Designing a nanobody against a gp53-like domain

A tyrosine stands on one strand of the target, two places along from an arginine, offering an aromatic ring beside a positive charge. The target is a gp53-like domain-containing protein from Megamonas funiformis, possibly just one domain of it. All structures and binding outcomes here come from prediction, and none has been measured.

The target sequence: MFHSPHCRLCEQWGKGHDTQTIIFPIAFTQQAFCCIVTPIGGGQGSDRVYSLSVKSFQILCGTNNDGLWLALGI

The starting nanobody: QVKLEESGGGLVQAGGSLRLSCAASGRTDSFYDVGWFRQTPGKERELVAAIDWRDGTPHYADSVKGRFTISRDNAKSTVYLQMNSLKPEDTAVYYCAADDGYELGQYWGPGTQVTVSS

Here is the predicted structure of the unmutated complex.
């Protein structure tokens, strides 16, 4: 069994606004595993992450609302 | 199987209006979000508007807020995008998109061209 020596788990986080495309400060080199968003306010509507890639993702976080996001990847 | 089909695109002068329709067929009762994306050549698709299929709450990109309105007709499984005060930068292919819990953009329509002349 070979050890996989060069994959390092990285976290990135920030703030975004509903419908925004969020560009990661540093693109993941291999894969973005997951991204979560939590709305700051009590806005209605969907809370979703979509189009997740090594460099960016897009969010819905309540209509006219801001959201905090966290992404994990390597 | 889900199928989406857009209509209502065309050529319009700046300041004018168009209404896009997206007719959905198949299992539409399980949709989470339905929305509109647009794309110009050489660029990625960008979200324009989305509607929460279950409660009707809309989301709008800042670039269209106040000018575009998304709505749903429950009886027809149809989503509309009313586009007012159109600008040349709104020129794009507009795509209807939906999901059933995986990701907005799980299902796509073939797109309809909107061209806004100055």
């Amino acid at each position: 069994m070979f050890h996989s020596p060069h994959c390092r788990l990285c976290e990135q986080w920030g703030k975004g606004h509903d419908t925004q495309t969020i560009i990661f400060p540093i693109a993941f080199t291999q894969q973005a595993f997951c991204c979560i968003v939590t709305p700051i306010g009590g806005g209605q509507g969907s809370d979703r992450v979509y189009s997740l890639s090594v460099k960016s993702f897009q969010i819905l976080c309540g209509t006219n609302n801001d959201g905090l996001w966290l992404a994990l990847g390597i | 199987q889900v199928k989406l089909e857009e209509s209502g695109g065309g050529l319009v002068q700046a300041g004018g209006s168009l209404r896009l329709s997206c007719a959905a067929s198949g299992r539409t009762d399980s949709f989470y979000d339905v929305g509109w994306f647009r794309q110009t050549p050489g660029k990625e698709r960008e979200l324009v508007a989305a509607i929460d299929w279950r409660d009707g709450t809309p989301h709008y990109a800042d670039s269209v807020k106040g000018r575009f309105t998304i709505s749903r007709d429950n009886a027809k499984s149809t989503v509309y995008l009313q586009m007012n005060s159109l600008k040349p930068e709104d020129t794009a292919v507009y795509y209807c998109a939906a999901d059933d819990g995986y990701e907005l953009g799980q299902y796509w329509g073939p797109g309809t061209q909107v061209t806004v002349s100055s």

Numbering runs sequentially along each chain, without an antibody scheme. Of the binder's three variable loops, CDR1 initially meets target Ser46 and Arg48, CDR2 lies against the loops around target Gly45 and Thr63, and CDR3 reaches target Arg48 and Tyr50. Each candidate is made from the best design so far, called the parent, and compared with it.

The first candidate is E103P, replacing a CDR3 glutamate that rests against target Tyr50. Upon this edit, the complex is predicted to form more readily, and the candidate becomes the parent. Pro103 has no lasting target contact. However, binder Tyr32 now meets target Arg48, and binder Asp33 trades its salt bridge with that arginine for packing against target Ser46 and Tyr50. Proline may act indirectly, by restricting the loop's shape.

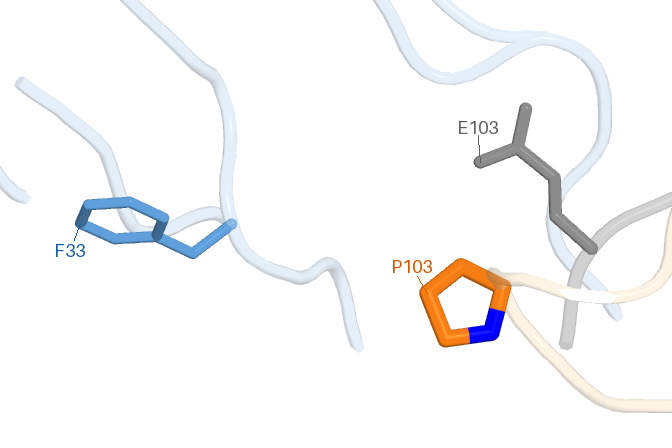
E103P near target Phe33, with the old binder laid onto the new pose, the old side chain gray, the new one orange and the target blue. Only one of the repeated predictions is pictured each time, with dashes for its possible hydrogen bonds; a bond that most other predictions lack is treated as absent in the text.

Y32K/Q106F changes the CDR1 tyrosine lying against target Arg48 and a CDR3 glutamine that touches target Tyr50 and hydrogen-bonds to the backbone of Val49 and Ser51. In summary, predicted binding moves sharply downward. The binder cannot be placed reliably, so contacts offer no explanation and neither edit can be blamed alone.

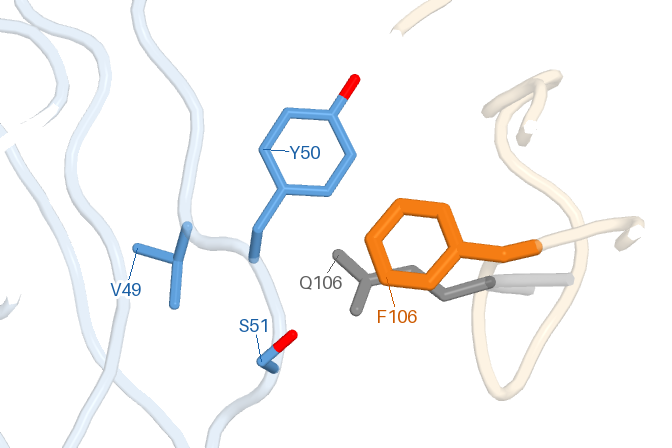
Q106F with target Val49, Tyr50 and Ser51.

V34F/A50P alters Val34 in CDR1, which grazes target Tyr50, and Ala50 in CDR2, which sits against target Leu60. Our calculations indicate that the pair strongly disfavors complex formation. No dependable arrangement emerges. Either a bulky ring or a proline, which lacks a backbone amide hydrogen, could disturb the nanobody's own fold.

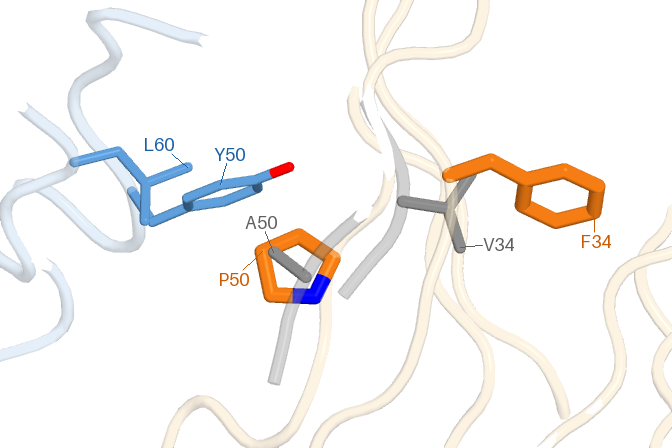
V34F/A50P with target Tyr50 and Leu60.

Q106Y changes only the glutamine that holds the target from Val49 to Ser51. In the models, this edit appears to compromise binding severely. There is no trustworthy pose to inspect, though this parent may have trouble accommodating a ring there.

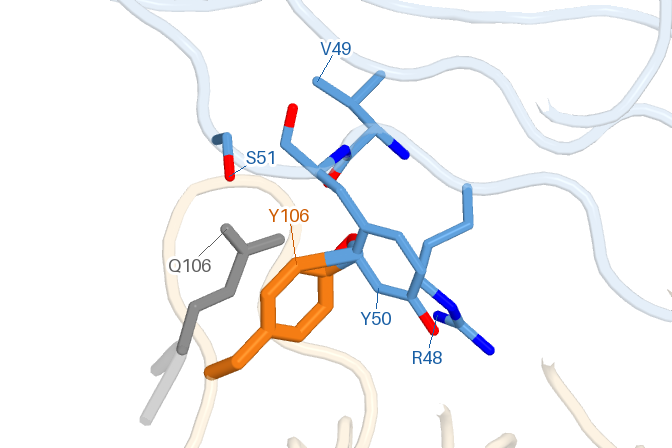
Q106Y with target Arg48, Val49, Tyr50 and Ser51.

Y102E replaces a CDR3 tyrosine that touches target Cys35 and Val49 and hydrogen-bonds to the cysteine's backbone. The variant is expected to bind on par with the parent, which stays. Glu102 keeps no stable contact, while binder Asp99 gains packing against target Arg48. The tyrosine's contacts therefore seem dispensable.

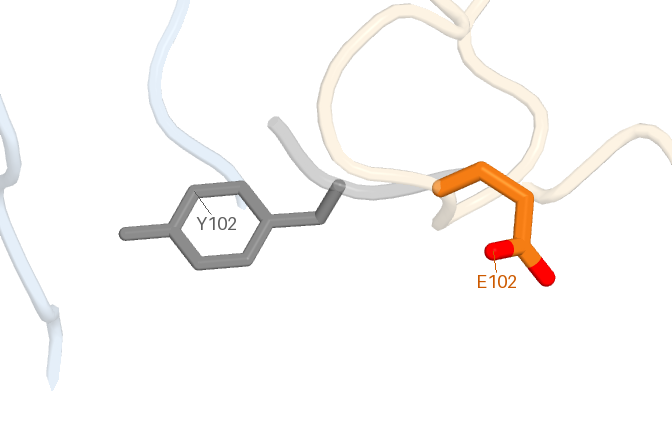
Y102E, with the old binder laid onto the new pose and no target residue near enough to draw.

Y32T puts a small polar side chain in place of the CDR1 ring on target Arg48. With this edit, the modelled complex forms less readily. The pose shifts, and Thr32 makes a backbone hydrogen bond to the arginine. Binder Asp33 regains its salt bridge but loses contacts with target Ser46 and Tyr50, and the salt bridge from framework Glu44 to target Lys55 breaks. The ring may help set the binder's orientation.

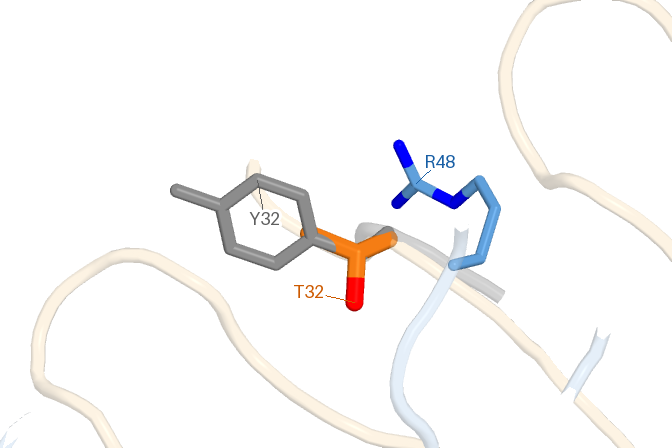
Y32T beside target Arg48, with the old binder laid onto the new pose.

Q106N shortens by one carbon the binder side chain that reaches target Val49, Tyr50 and Ser51. The predicted direction for binding is downward. Asn106 manages only a hydrogen bond to target Ser51, and contacts elsewhere rearrange. Since the amide group is unchanged, lost reach is the likely cause.

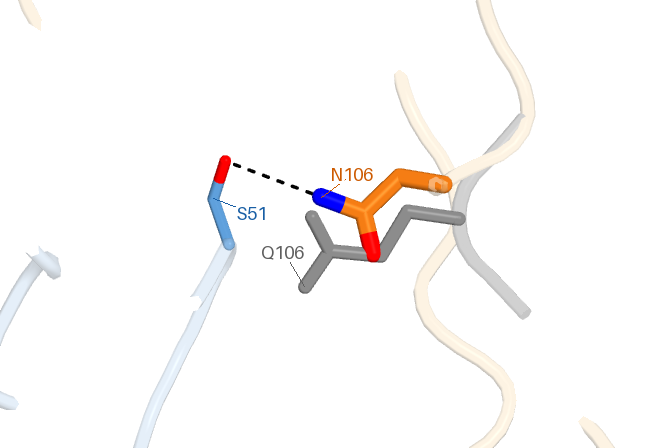
Q106N beside target Ser51, with the old binder laid onto the new pose.

H59D replaces a CDR2 histidine nestled among target Asp18, Gly45, Ser46, Leu60 and Gly62, with hydrogen bonds to Asp18 and the Ser46 backbone. Our calculations indicate that the edit heavily disfavors the complex. They yield no reliable pose, but aspartate would plausibly fill less of this space and repel target Asp18.

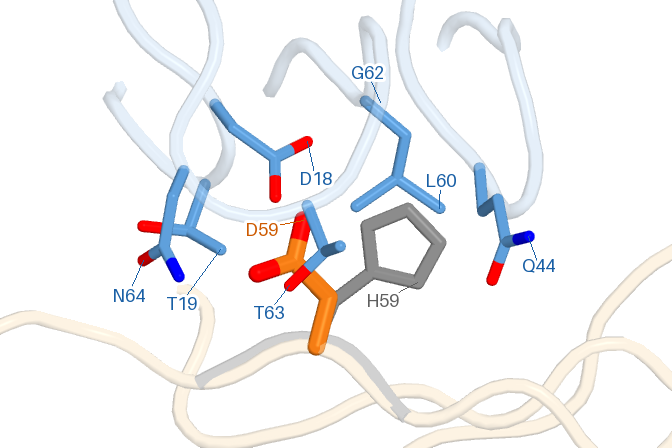
H59D laid onto the parent's pose, among target residues including Asp18, Leu60 and Gly62.

T57I/D99F makes two positions more hydrophobic. Thr57 in CDR2 lies against target Gln44, Gly45 and Thr63. Asp99 in CDR3 forms a salt bridge with target Arg48 and meets Tyr50 through packing and a backbone hydrogen bond. As modelled, the pair appears to boost binding, and both edits enter the parent. Ile57 keeps the same neighbors. Phe99 lies against target Arg48 and Tyr50 with the backbone bond intact, while binder Asp33 takes up a salt bridge to the arginine. Added nonpolar contact with the charge still paired may explain the gain, though the two edits are not separated here.

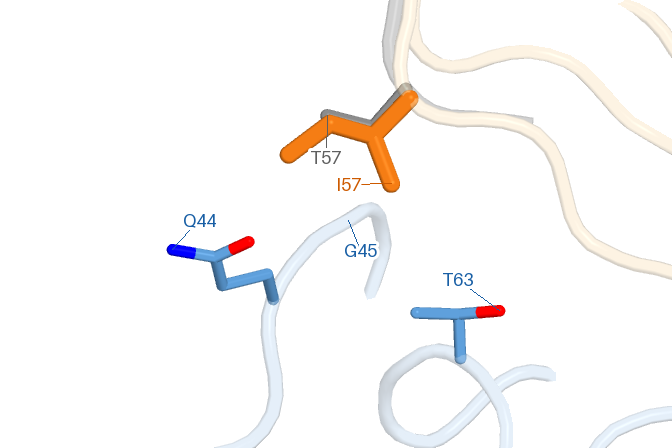
T57I with target Gln44, Gly45 and Thr63.

Q106Y is now made on this parent, where binder Gln106 touches target Tyr50 and bonds to the Ser51 backbone. The variant is expected to bind more strongly, and it becomes the parent. Tyr106 packs against target Val49 and Tyr50 and hydrogen-bonds to the Val49 backbone, while binder Phe99 gives up its packing on Tyr50. The same edit was very damaging before T57I/D99F, so its value depends on context, perhaps on how position 99 arranges CDR3.

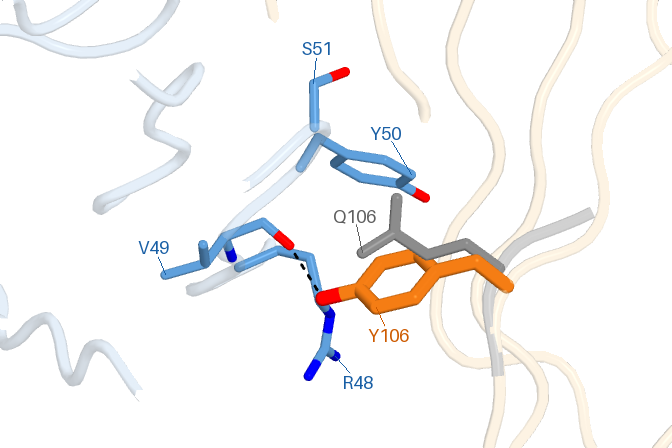
Q106Y with target Arg48, Val49, Tyr50 and Ser51.

D29S removes a negative charge from a CDR1 position with no persistent target contact. After the edit, the complex is predicted to form about as readily, and the parent stays. Ser29 also finds no partner, which probably explains the indifference.

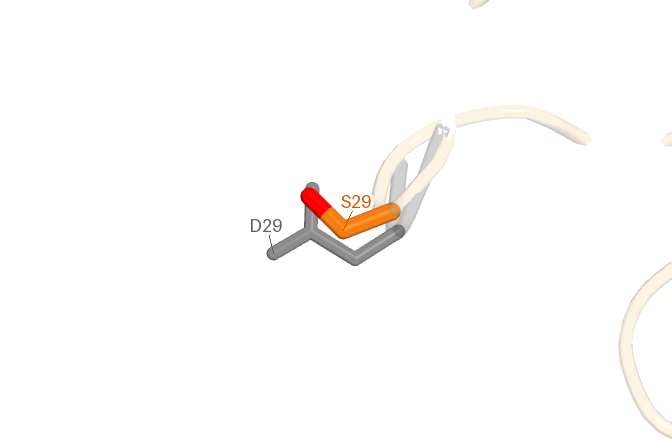
D29S, with no target residue near enough to draw.

D52H/F99D replaces CDR2 Asp52, which touches target Gly45 and hydrogen-bonds to Ser46, and reverts binder Phe99, which covers target Arg48 and makes a backbone bond to Tyr50. In summary, computed binding falls steeply. His52 touches both old neighbors without the hydrogen bond. Asp99 recovers its salt bridge, but it and binder Asp33 both lose backbone bonds to target Tyr50. The restored charge pair apparently cannot offset these losses, and either edit could be responsible.

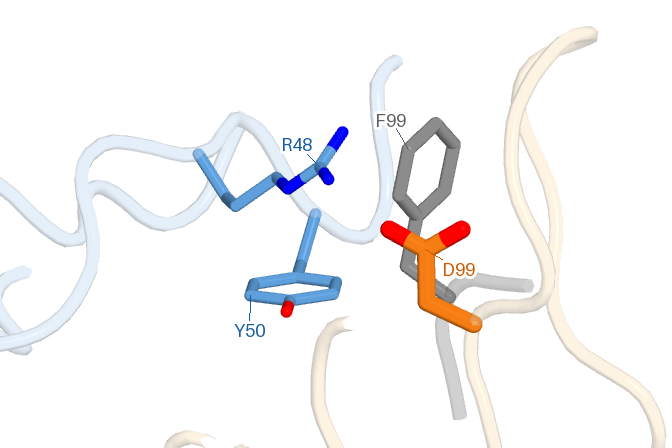
F99D with target Arg48 and Tyr50.

P103Q/Y106F exchanges the CDR3 proline, which has no regular partner, and removes the hydroxyl from the binder tyrosine on target Val49 and Tyr50. Our calculations indicate that this disfavors complex formation. Gln103 makes no steady contact. Phe106 rests on target Arg48 and Tyr50 without bonding to Val49, and binder Phe99 loses its backbone bond to Tyr50. The hydroxyl probably matters, although losing the proline may contribute.

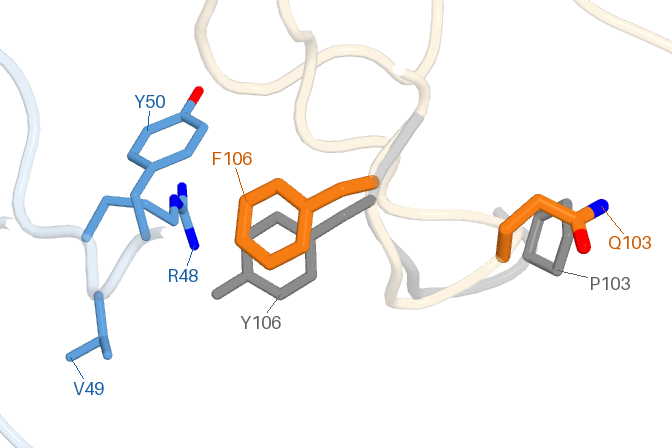
P103Q/Y106F with target Arg48, Val49 and Tyr50.

D33E lengthens the CDR1 aspartate that hydrogen-bonds to target Ser46 and Tyr50 and pairs with Arg48. By prediction, it appears to compromise binding greatly. No credible pose remains. Because the charge is conserved, the result suggests that this polar network has little room for an extra carbon.

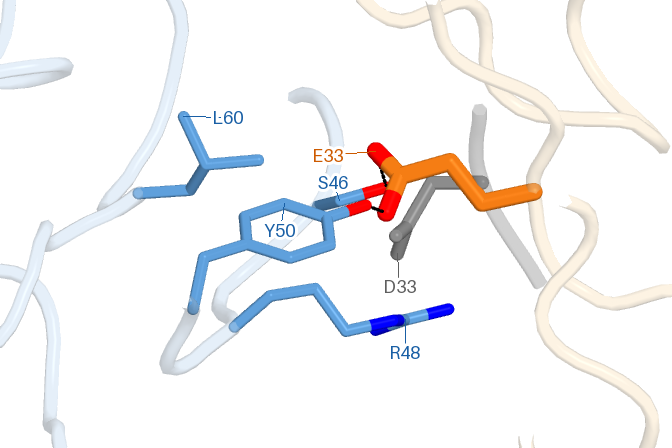
D33E with target Ser46, Arg48, Tyr50 and Leu60.

Y106N substitutes a small amide for the CDR3 ring on target Val49 and Tyr50. The variant is expected to bind far more weakly than the parent. Asn106 holds no contact, and the losses extend to the salt bridge between binder Glu44 and target Lys55. Once again, asparagine seems too short.

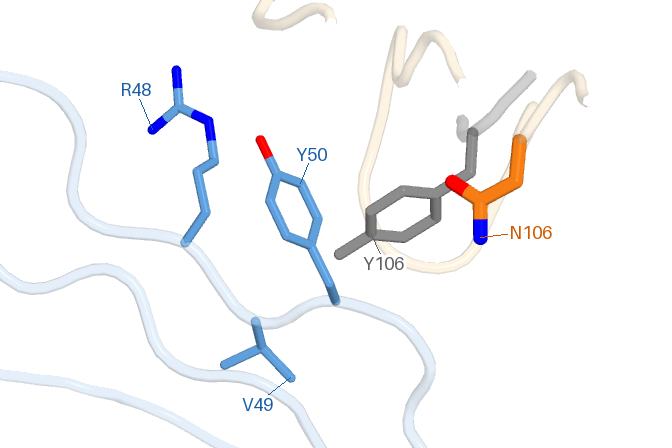
Y106N with target Arg48, Val49 and Tyr50.

D52G/P58T edits two CDR2 residues: Asp52, which meets target Gly45 and Ser46, and Pro58, which makes a backbone hydrogen bond to target Thr63. Upon these edits, the predicted complex forms much less readily. Its geometry is too uncertain to read. Glycine cannot supply the side-chain bond to target Ser46, and both edits could loosen the loop.

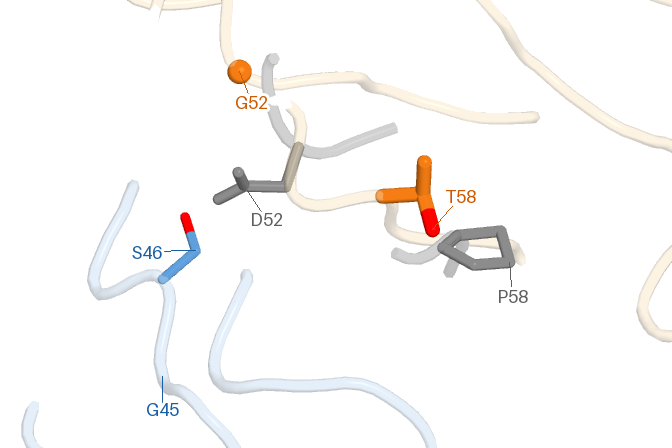
D52G/P58T with target Gly45 and Ser46.

Y32F/I57W takes the hydroxyl off the CDR1 ring on target Arg48 and enlarges the CDR2 residue against target Gln44, Gly45 and Thr63. Predicted binding shows no clear movement, so the parent is retained. Phe32 still lies on the arginine, suggesting that the ring is the useful part. Trp57 touches only target Gln44, and a new hydrogen bond from binder Asp55 to the target Gly45 backbone may compensate.

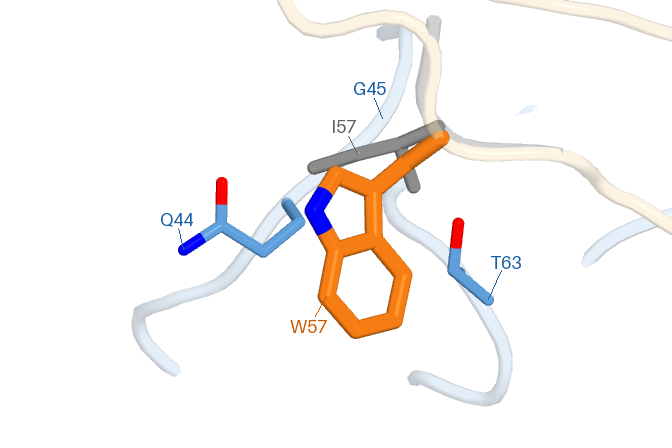
I57W with target Gln44, Gly45 and Thr63.

A97Y enlarges a CDR3 alanine that sits against target Tyr50. Our calculations indicate that it strongly disfavors the complex. Tyr97 both touches and hydrogen-bonds to that tyrosine, but binder Asp33 loses interactions with target Ser46, Arg48 and Tyr50. The added bulk seems to win a local bond at the expense of a more valuable network.

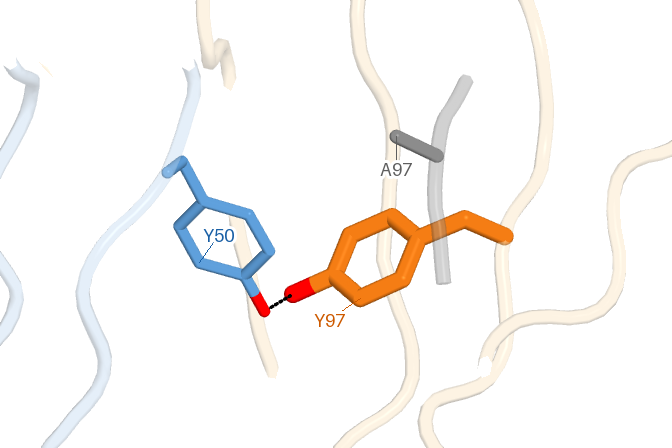
A97Y with target Tyr50.

P103E/Y106R restores glutamate at the noncontacting CDR3 proline and puts a positive charge in place of the ring on target Val49 and Tyr50. In the models, the pair appears to compromise binding badly. Glu103 has no stable partner, and Arg106 touches target Tyr50 but loses Val49. Binder Asp33 also sheds contacts. Repulsion from target Arg48 or a less constrained loop could be the cause.

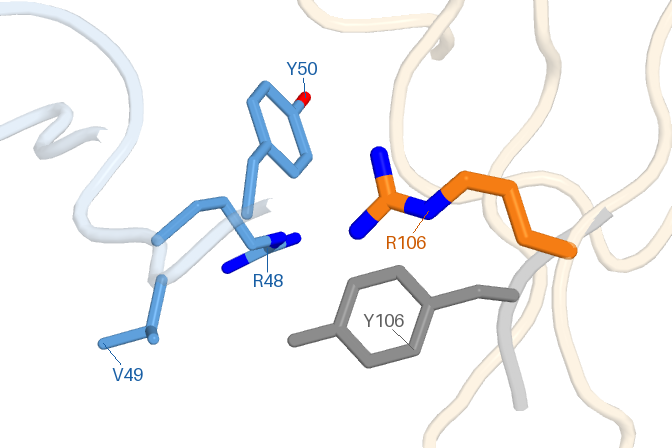
Y106R with target Arg48, Val49 and Tyr50.

The best design overall is E103P/T57I/D99F/Q106Y. It is predicted to bind far better than the starting nanobody, with moderate confidence in the modelled interface.

Its sequence: QVKLEESGGGLVQAGGSLRLSCAASGRTDSFYDVGWFRQTPGKERELVAAIDWRDGIPHYADSVKGRFTISRDNAKSTVYLQMNSLKPEDTAVYYCAAFDGYPLGYYWGPGTQVTVSS

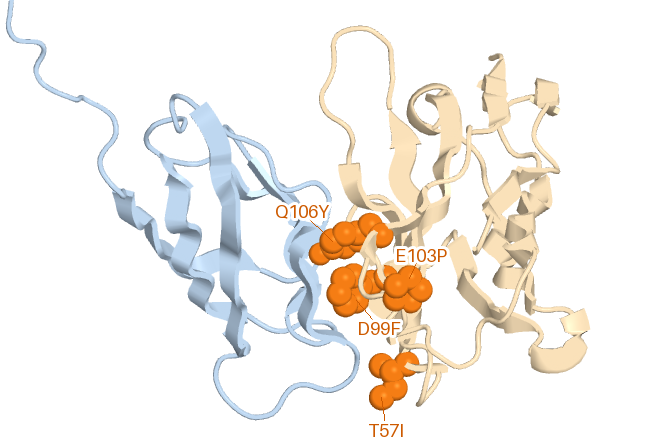
The whole final complex, with the target pale blue, the binder pale orange and the side chains changed by E103P/T57I/D99F/Q106Y as orange spheres.

The predictions favor a binder that surrounds target Arg48, Val49 and Tyr50 with aromatic rings while preserving a precise polar network. On the binder, that means a ring at 32 and phenylalanine at 99 against the arginine, with aspartate at 33 supplying the countercharge. Tyrosine at 106 adds packing and a bond to the target backbone, but is favored only in the design already carrying Ile57 and Phe99. Proline at 103 seems to help through loop shape.

In CDR2, the predictions favor keeping His59 among target Asp18, Ser46 and Leu60, and probably Asp52 and Pro58, which are changed only in paired edits. Binder position 57 accepts a hydrophobic side chain. The framework contributes too, with Phe37 and Leu47 packing on the target's strands and Glu44 pairing with target Lys55, although these go untested. Binder positions 29 and 102 tolerate the edits tried. The things to avoid are a longer acid at 33, a negative charge at 59, bulk at 97, a short side chain at 106, loss of the ring at 32, and phenylalanine at 34 combined with proline at 50.